# Changing a minibinder against small ribosomal subunit protein eS6

The target, small ribosomal subunit protein eS6: MADFKVVVADPTTGDTHQFDVDGQDANRFLGRELGDEVDGSAVGLDGFSLELTGGSDKAGRPMRKDVAGPNLKEVLLEGGVGYKPSRDGERKRITVRGREVSEETVQINVKALGDESVAAALGGDDEGEDEDAEE

The starting binder: DSEEYAEGLREMGFSPEEIREYPEIENPELFMLMNSVYYSEYLSLEEKKNMIRKFVEQLKARQ

The two are predicted to dock like this:
């Protein structure tokens, strides 16, 4: 069964939020690709959309949009690896995961798209159910 | 490998003081976050740095 840690970046504040997602909510991510949007209700953020920006499998192999499907592919990368910088034009054969979310995925990074901040939505429940959202 | 991790953070613009306070790279949650964020094609450099900073803050708060 799919079980993801969903890391939600809020571009309006720069904050990040983490959610453990499993069961039916996790199924809503399966088959989606980087760049797709998933309804925020999958992480309890009703009214938001989540744009998939990245992800990783159990071994830390990053998802890449250049690779179709959910399968592994070896690619040559130079530079830019946070743990193994490839300076001086050095290339390394790195196994990456394709752009499609699968049961092999463990972590999904998303960008929250909505009219209010994620922090407000998480901690700012209206106890009176006021519809006055002006401020 | 921890030196390579610190070098990557420096290249992204993190201060030496921030890097010194970061958890060990062997933390599996941090390892997965770093790889997935670093290679993201949908985040700006500043967005990547913010995600890493906030994640590390959350990990440190668990101590």

No experiment stands behind these structures or binding outcomes; all are computed predictions.

## Glutamate 29 to serine, methionine 32 to lysine, asparagine 35 to methionine

Do these changes in the binder's third helix hurt or help binding?

Prediction: They hurt.

In the starting binder, Glu29 forms a salt bridge with target Lys5, Met32 rests against target Ser56 and Val106, and Asn35 hydrogen-bonds to the backbone of target Gly60. The candidate has no reliable bound structure to show what goes missing. The starting binder remains the template, the best design so far, on which each new candidate is built.

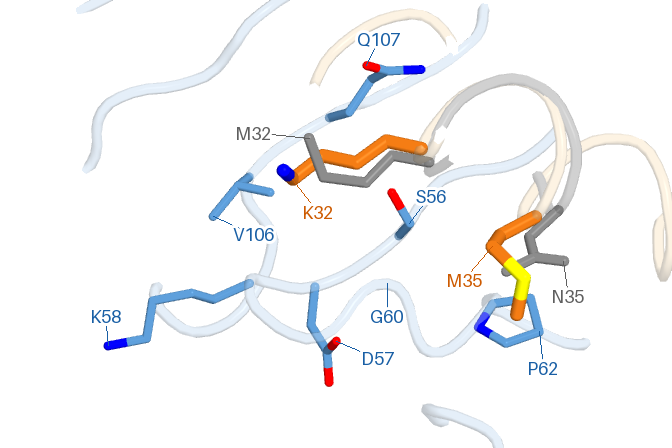
Methionine 32 to lysine and asparagine 35 to methionine (old side chains gray, new ones orange), with target Ser56, Gly60 and Val106 in blue. Only one of the repeated predictions is pictured each time, with dashes for its possible hydrogen bonds; the text follows the consensus of the predictions, so the two can differ.

## Glutamate 29 to serine, methionine 32 to lysine

Is it true that this pair alone would leave binding unaffected?

Prediction: Yes, essentially unaffected.

Binder Ser29 still touches target Lys5, trading the salt bridge for a backbone hydrogen bond to target Gln107, which loses its bond to binder Ser36. Binder Lys32 keeps methionine's contacts and adds target Lys58 and Gln107. This implicates Met35 in the previous candidate's drop. The template stays.

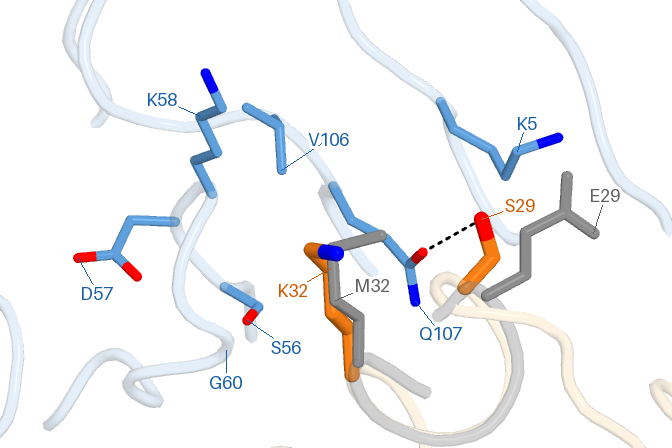
Glutamate 29 to serine and methionine 32 to lysine, near target Lys5, Lys58 and Gln107.

## Methionine 32 to lysine

What's the binding outcome of the lysine by itself?

Prediction: No meaningful shift.

Binder Lys32 keeps target Val106 and exchanges target Ser56 for Lys58. Its long hydrocarbon stem probably stands in for methionine. The template is unchanged.

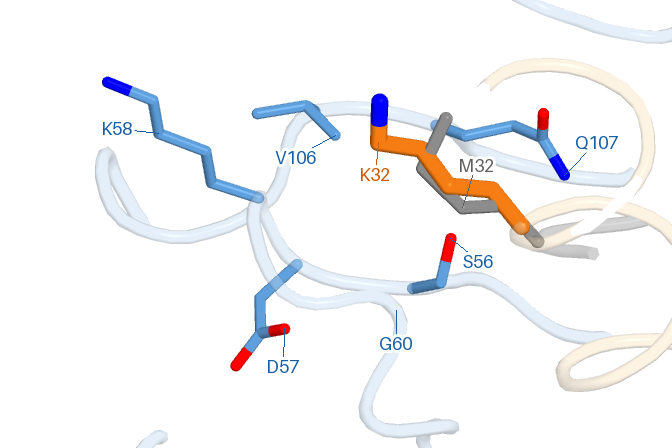
Methionine 32 to lysine, beside target Ser56, Lys58 and Val106.

## Asparagine 50 to leucine, glutamine 58 to leucine

Should I expect these changes in the binder's fourth helix to leave binding intact, or change it?

Prediction: Change it, for the better.

Binder Leu50 lies against target Gly14, as asparagine does. Binder Leu58 gives up hydrogen bonds to target Gln18 and the Thr16 backbone, and only grazes Gln18. Elsewhere, binder Phe55 meets target Val7, binder Glu11 meets target Lys84, and binder Met32 gains a backbone hydrogen bond to target Gln107.

Leucine favors helices and may steady this one, though neither change is tested alone. Both enter the template.

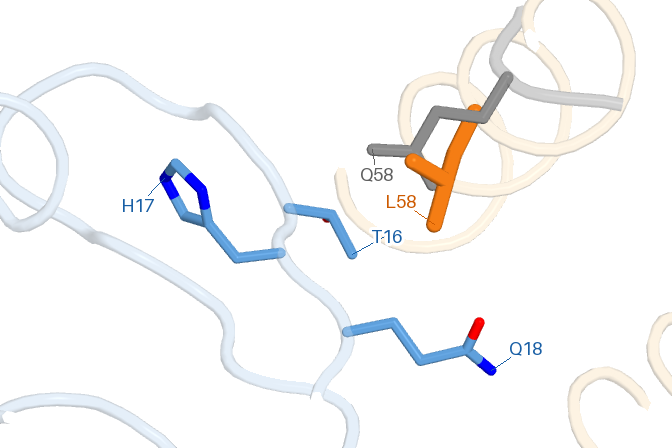
Glutamine 58 to leucine, beside target Thr16, His17 and Gln18.

## Asparagine 27 to aspartate, methionine 32 to lysine, asparagine 35 to methionine

Does this combination hurt or help binding?

Prediction: It hurts badly.

The template's Asn27 sits in a loop without lasting target contact, while its Asn35 engages target Gly60 and Pro62. The candidate cannot be placed reliably on the target. Since Lys32 alone appears harmless, suspicion falls on the other two changes. None is kept.

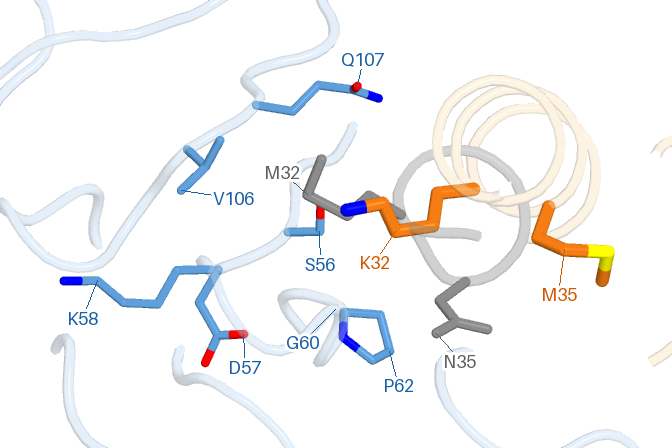
Methionine 32 to lysine and asparagine 35 to methionine, near target Gly60, Pro62 and Val106.

## Tyrosine 39 to phenylalanine

Is it true that removing this hydroxyl from the binder's third helix would leave binding unaffected?

Prediction: Yes, essentially unaffected.

Either ring nestles against target Pro62 and Leu77, and a backbone hydrogen bond to target Arg64 persists. Phenylalanine also reaches target Gly80. The hydroxyl seems dispensable, but the template keeps tyrosine.

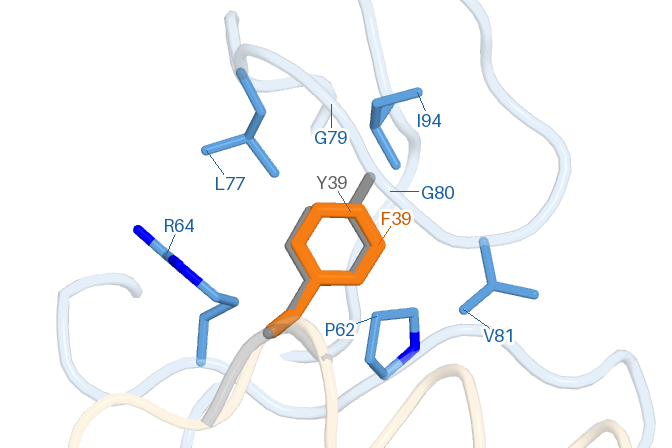
Tyrosine 39 to phenylalanine, among target Pro62, Arg64, Leu77 and Gly80.

## Glutamate 29 to serine, methionine 32 to lysine, valine 37 to alanine

What's the binding outcome of these three changes in the third helix?

Prediction: An improvement.

Binder Ser29 replaces the salt bridge to target Lys5 with hydrogen bonds to target Gln18 and Gln107, whose amides suit a small polar partner. Binder Lys32 adds target Lys58, and binder Ala37 loses valine's faint contact with target Asn109. Some contacts disappear, including binder Ser36's bond to target Gln107.

Alanine, a better helix former than valine, may tip the previously neutral pair. But the template has since gained two leucines, so its role is not isolated. All three changes carry forward.

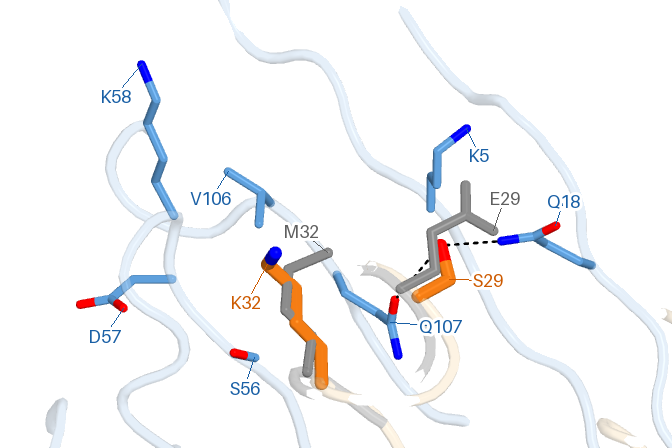
Glutamate 29 to serine and methionine 32 to lysine, near target Lys5, Gln18, Lys58 and Gln107.

## Glutamate 11 to tyrosine, leucine 43 to asparagine

Should I expect this pair to leave binding intact, or change it?

Prediction: Change it, much for the worse.

The template's Glu11, in the first helix, only brushes target Gly79, Tyr83 and Lys84, while its loop residue Leu43 leans on target Thr53. No dependable complex emerges for the candidate. Polar asparagine may be a poor substitute against threonine's methyl group, though tyrosine could share the blame. The template stays.

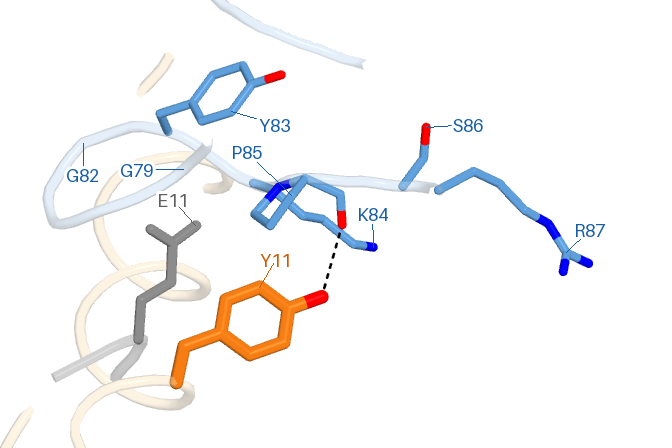
Glutamate 11 to tyrosine, near target Gly79, Tyr83 and Lys84.

## Tyrosine 39 to asparagine, methionine 51 to phenylalanine

Do these changes hurt or help binding?

Prediction: They hurt severely.

Binder Tyr39 covers target Pro62, Leu77 and Ile94, and binder Met51, in the fourth helix, covers target Val7, Ala9 and Asn109. Asparagine may be too small and polar for the first patch, or phenylalanine too rigid for the second. The candidate's placement is too uncertain to tell, and it is dropped.

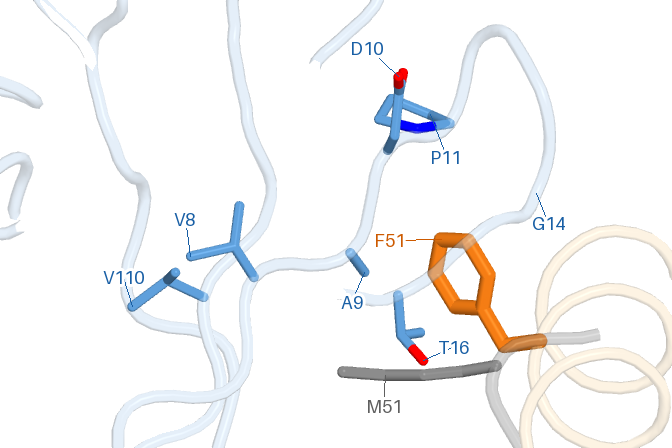
Methionine 51 to phenylalanine, near target Ala9, Gly14 and Thr16.

## Methionine 34 to histidine, glutamate 41 to glutamine

Is it true that these changes would leave binding unaffected?

Prediction: No, binding would drop sharply.

Binder Glu41, in a loop, forms a salt bridge with target Arg64 that neutral glutamine cannot make. Binder Met34, in the third helix, has no persistent target contact but might support the fold. The candidate yields no trustworthy complex, and either change could be responsible. Neither is kept.

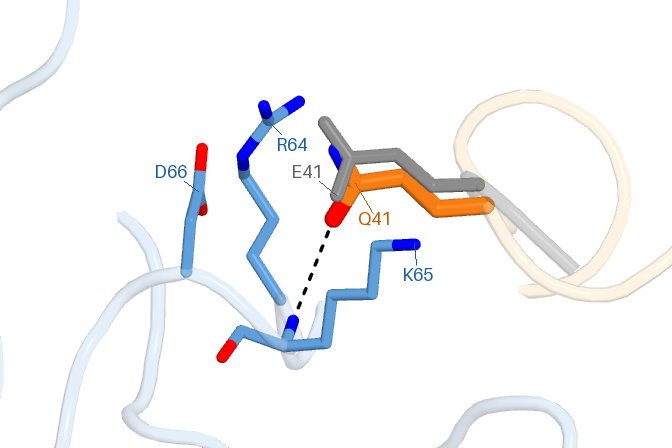
Glutamate 41 to glutamine, beside target Arg64, Lys65 and Asp66.

## Leucine 43 to histidine

What's the binding outcome of this single loop change?

Prediction: A large reduction.

Binder Leu43 rests on target Thr53; with histidine, no convincing bound arrangement appears. Together with the earlier asparagine candidate, this suggests the position needs a nonpolar side chain, perhaps also to shape the loop. Leucine stays.

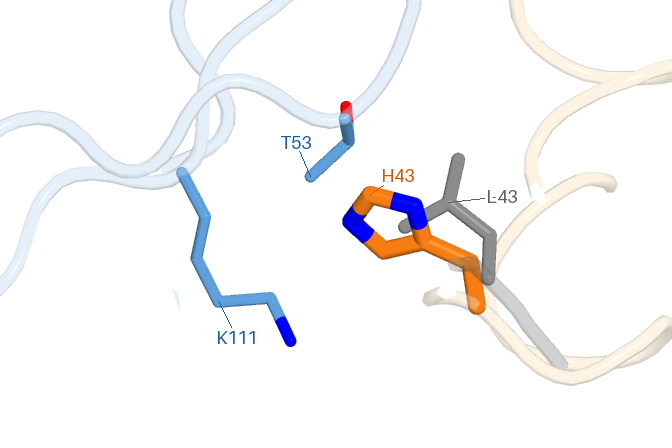
Leucine 43 to histidine, laid onto the template's pose near target Thr53 and Lys111.

## Lysine 54 to arginine

Should I expect this swap in the binder's fourth helix to leave binding intact, or change it?

Prediction: Leave it intact.

Both side chains lie along target Gly14, Asp15 and Thr16 and form a salt bridge with that aspartate. Either long, positive residue seems to serve, and the template retains lysine.

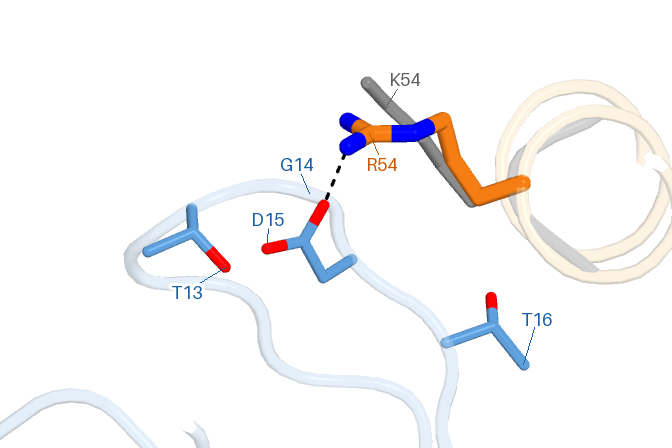
Lysine 54 to arginine, beside target Gly14, Asp15 and Thr16.

## Proline 23 to leucine

Does this change in the binder's second helix hurt or help binding?

Prediction: It helps.

Neither residue stays in contact with the target, so contacts do not explain the gain. Proline lacks the backbone amide hydrogen that helices use, and replacing it may stabilize the fold. Leu23 joins the template.

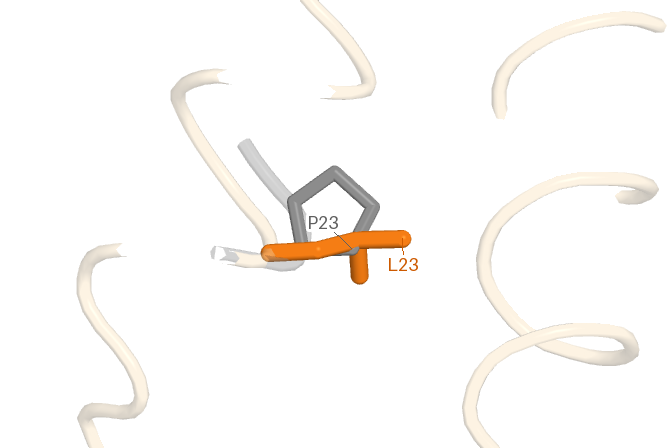
Proline 23 to leucine, with no target residue close enough to draw.

## Glutamate 41 to tyrosine

Is it true that a tyrosine at this loop position would leave binding unaffected?

Prediction: No, binding would drop steeply.

Binder Tyr41 hydrogen-bonds to target Arg64 and Asp66 and removes a negative charge from beside that aspartate. However, it forfeits the salt bridge to target Arg64 and bonds to the backbone of target Lys65 and Asp66. Binder Met51 also loses target Val7 and Asn109. Glutamate's interactions apparently outweigh the nearby repulsion, and it stays.

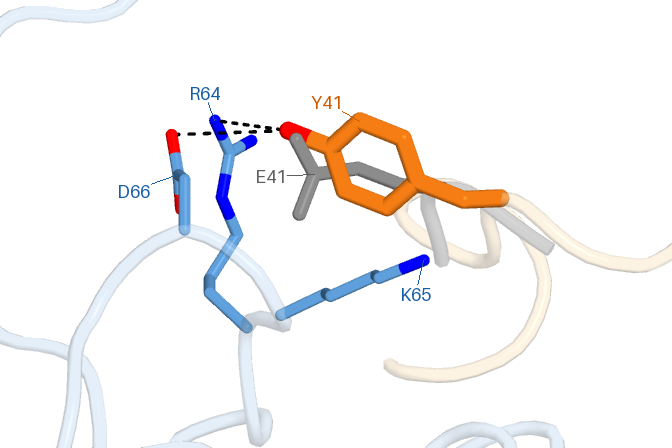
Glutamate 41 to tyrosine, beside target Arg64, Lys65 and Asp66.

## Asparagine 27 to aspartate, asparagine 35 to methionine

What's the binding outcome of replacing both asparagines?

Prediction: A reduction.

Binder position 27 still has no regular target partner. Binder Met35 touches target Val81 but cannot make asparagine's hydrogen bond to the target Gly60 backbone. That loss may matter here, although the added charge could too. The template is unchanged.

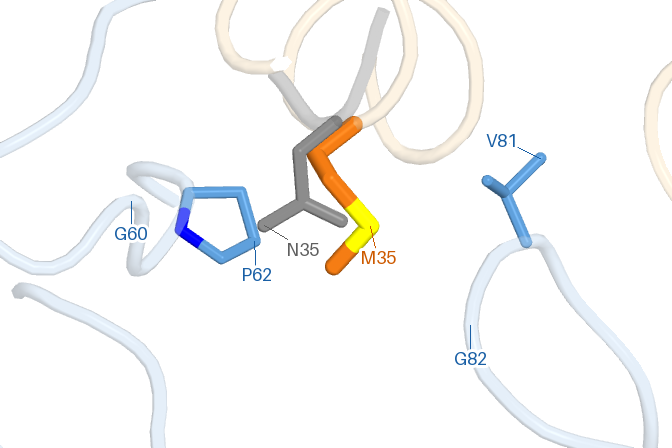
Asparagine 35 to methionine, near target Gly60, Pro62 and Val81.

## Glycine 8 to leucine, asparagine 35 to methionine

Should I expect this pairing to leave binding intact, or change it?

Prediction: Change it, for the better.

Binder Met35 again loses the hydrogen bond and only skims target Gly60, Pro62 and Ile94. In the first helix, where glycine has no stable contact, binder Leu8 lightly touches target Lys92, which gains a salt bridge with binder Glu11.

Replacing flexible glycine may firm up that helix. Methionine's earlier showings make leucine the likelier contributor, but it is not tested alone. Both changes carry forward.

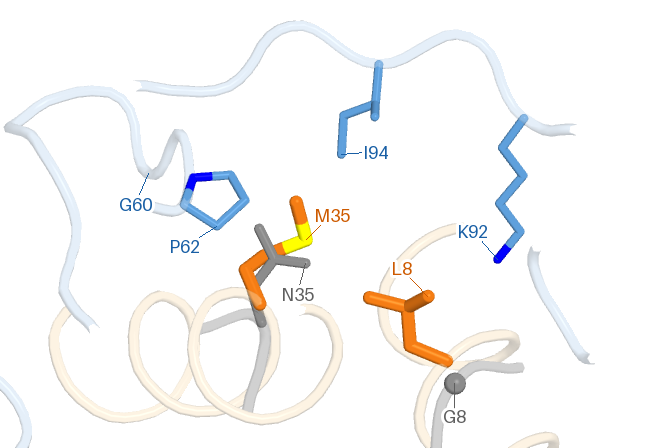
Glycine 8 to leucine and asparagine 35 to methionine, near target Gly60, Pro62, Lys92 and Ile94.

## Serine 40 to histidine, phenylalanine 55 to tyrosine

Do these changes hurt or help binding?

Prediction: They hurt greatly.

In the fourth helix, binder Tyr55 keeps phenylalanine's contacts and adds a hydrogen bond to target Gln18. In the loop, binder His40 abandons serine's bond to the target Thr53 backbone and presses against target Arg64. Binder Glu41 and Glu11 both lose their salt bridges. Crowding by histidine is a plausible cause, though the changes are not separated. The template stays.

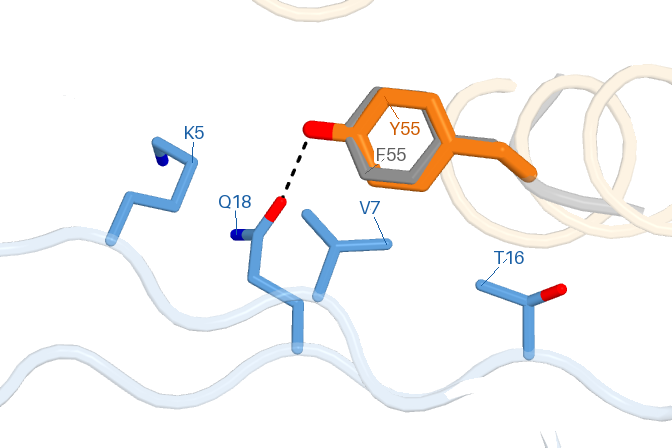
Phenylalanine 55 to tyrosine, beside target Val7, Thr16 and Gln18.

## What this target wants from a binder

The best design overall: DSEEYAELLREMGFSPEEIREYLEIENPSLFKLMMSAYYSEYLSLEEKKLMIRKFVELLKARQ

It carries Leu8, Leu23, Ser29, Lys32, Met35, Ala37, Leu50 and Leu58. It is predicted to bind far better than the starting binder, with a confidently modelled interface.

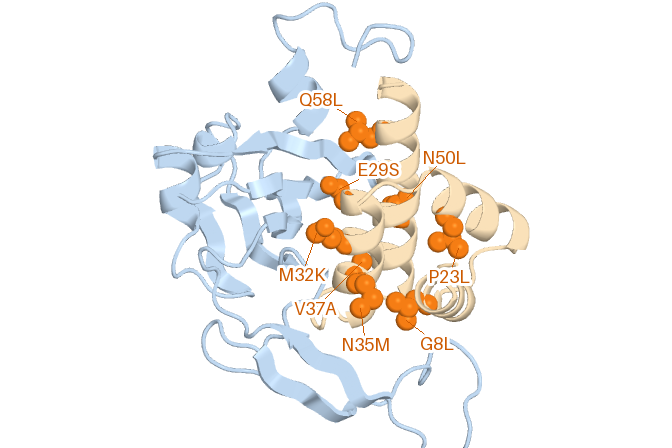
The final complex, with the target pale blue, the binder pale orange and side chains that differ from the start as orange spheres.

The predictions favor nonpolar cover for two target patches. An aromatic ring at binder position 39, tyrosine or phenylalanine, suits the area around target Pro62 and Leu77. Binder Met51 and Phe55 cover the area around target Val7. Nearby, lysine or arginine at binder position 54 pairs with target Asp15, while binder Ser29 and Ser36 supply hydrogen bonds to target Gln107 and Asn109.

The binder loop between the third and fourth helices looks especially unforgiving. There the predictions favor small, polar Ser40 and nonpolar Leu43 against target Thr53, and negative Glu41 against target Arg64. They argue against enlarging that serine, neutralizing that glutamate or making that leucine polar.

Finally, every predicted gain includes a helix-friendly leucine or alanine placed in a binder helix, often with little target contact. The predictions thus seem to favor reinforcing the helices while leaving that loop and the nonpolar anchors intact.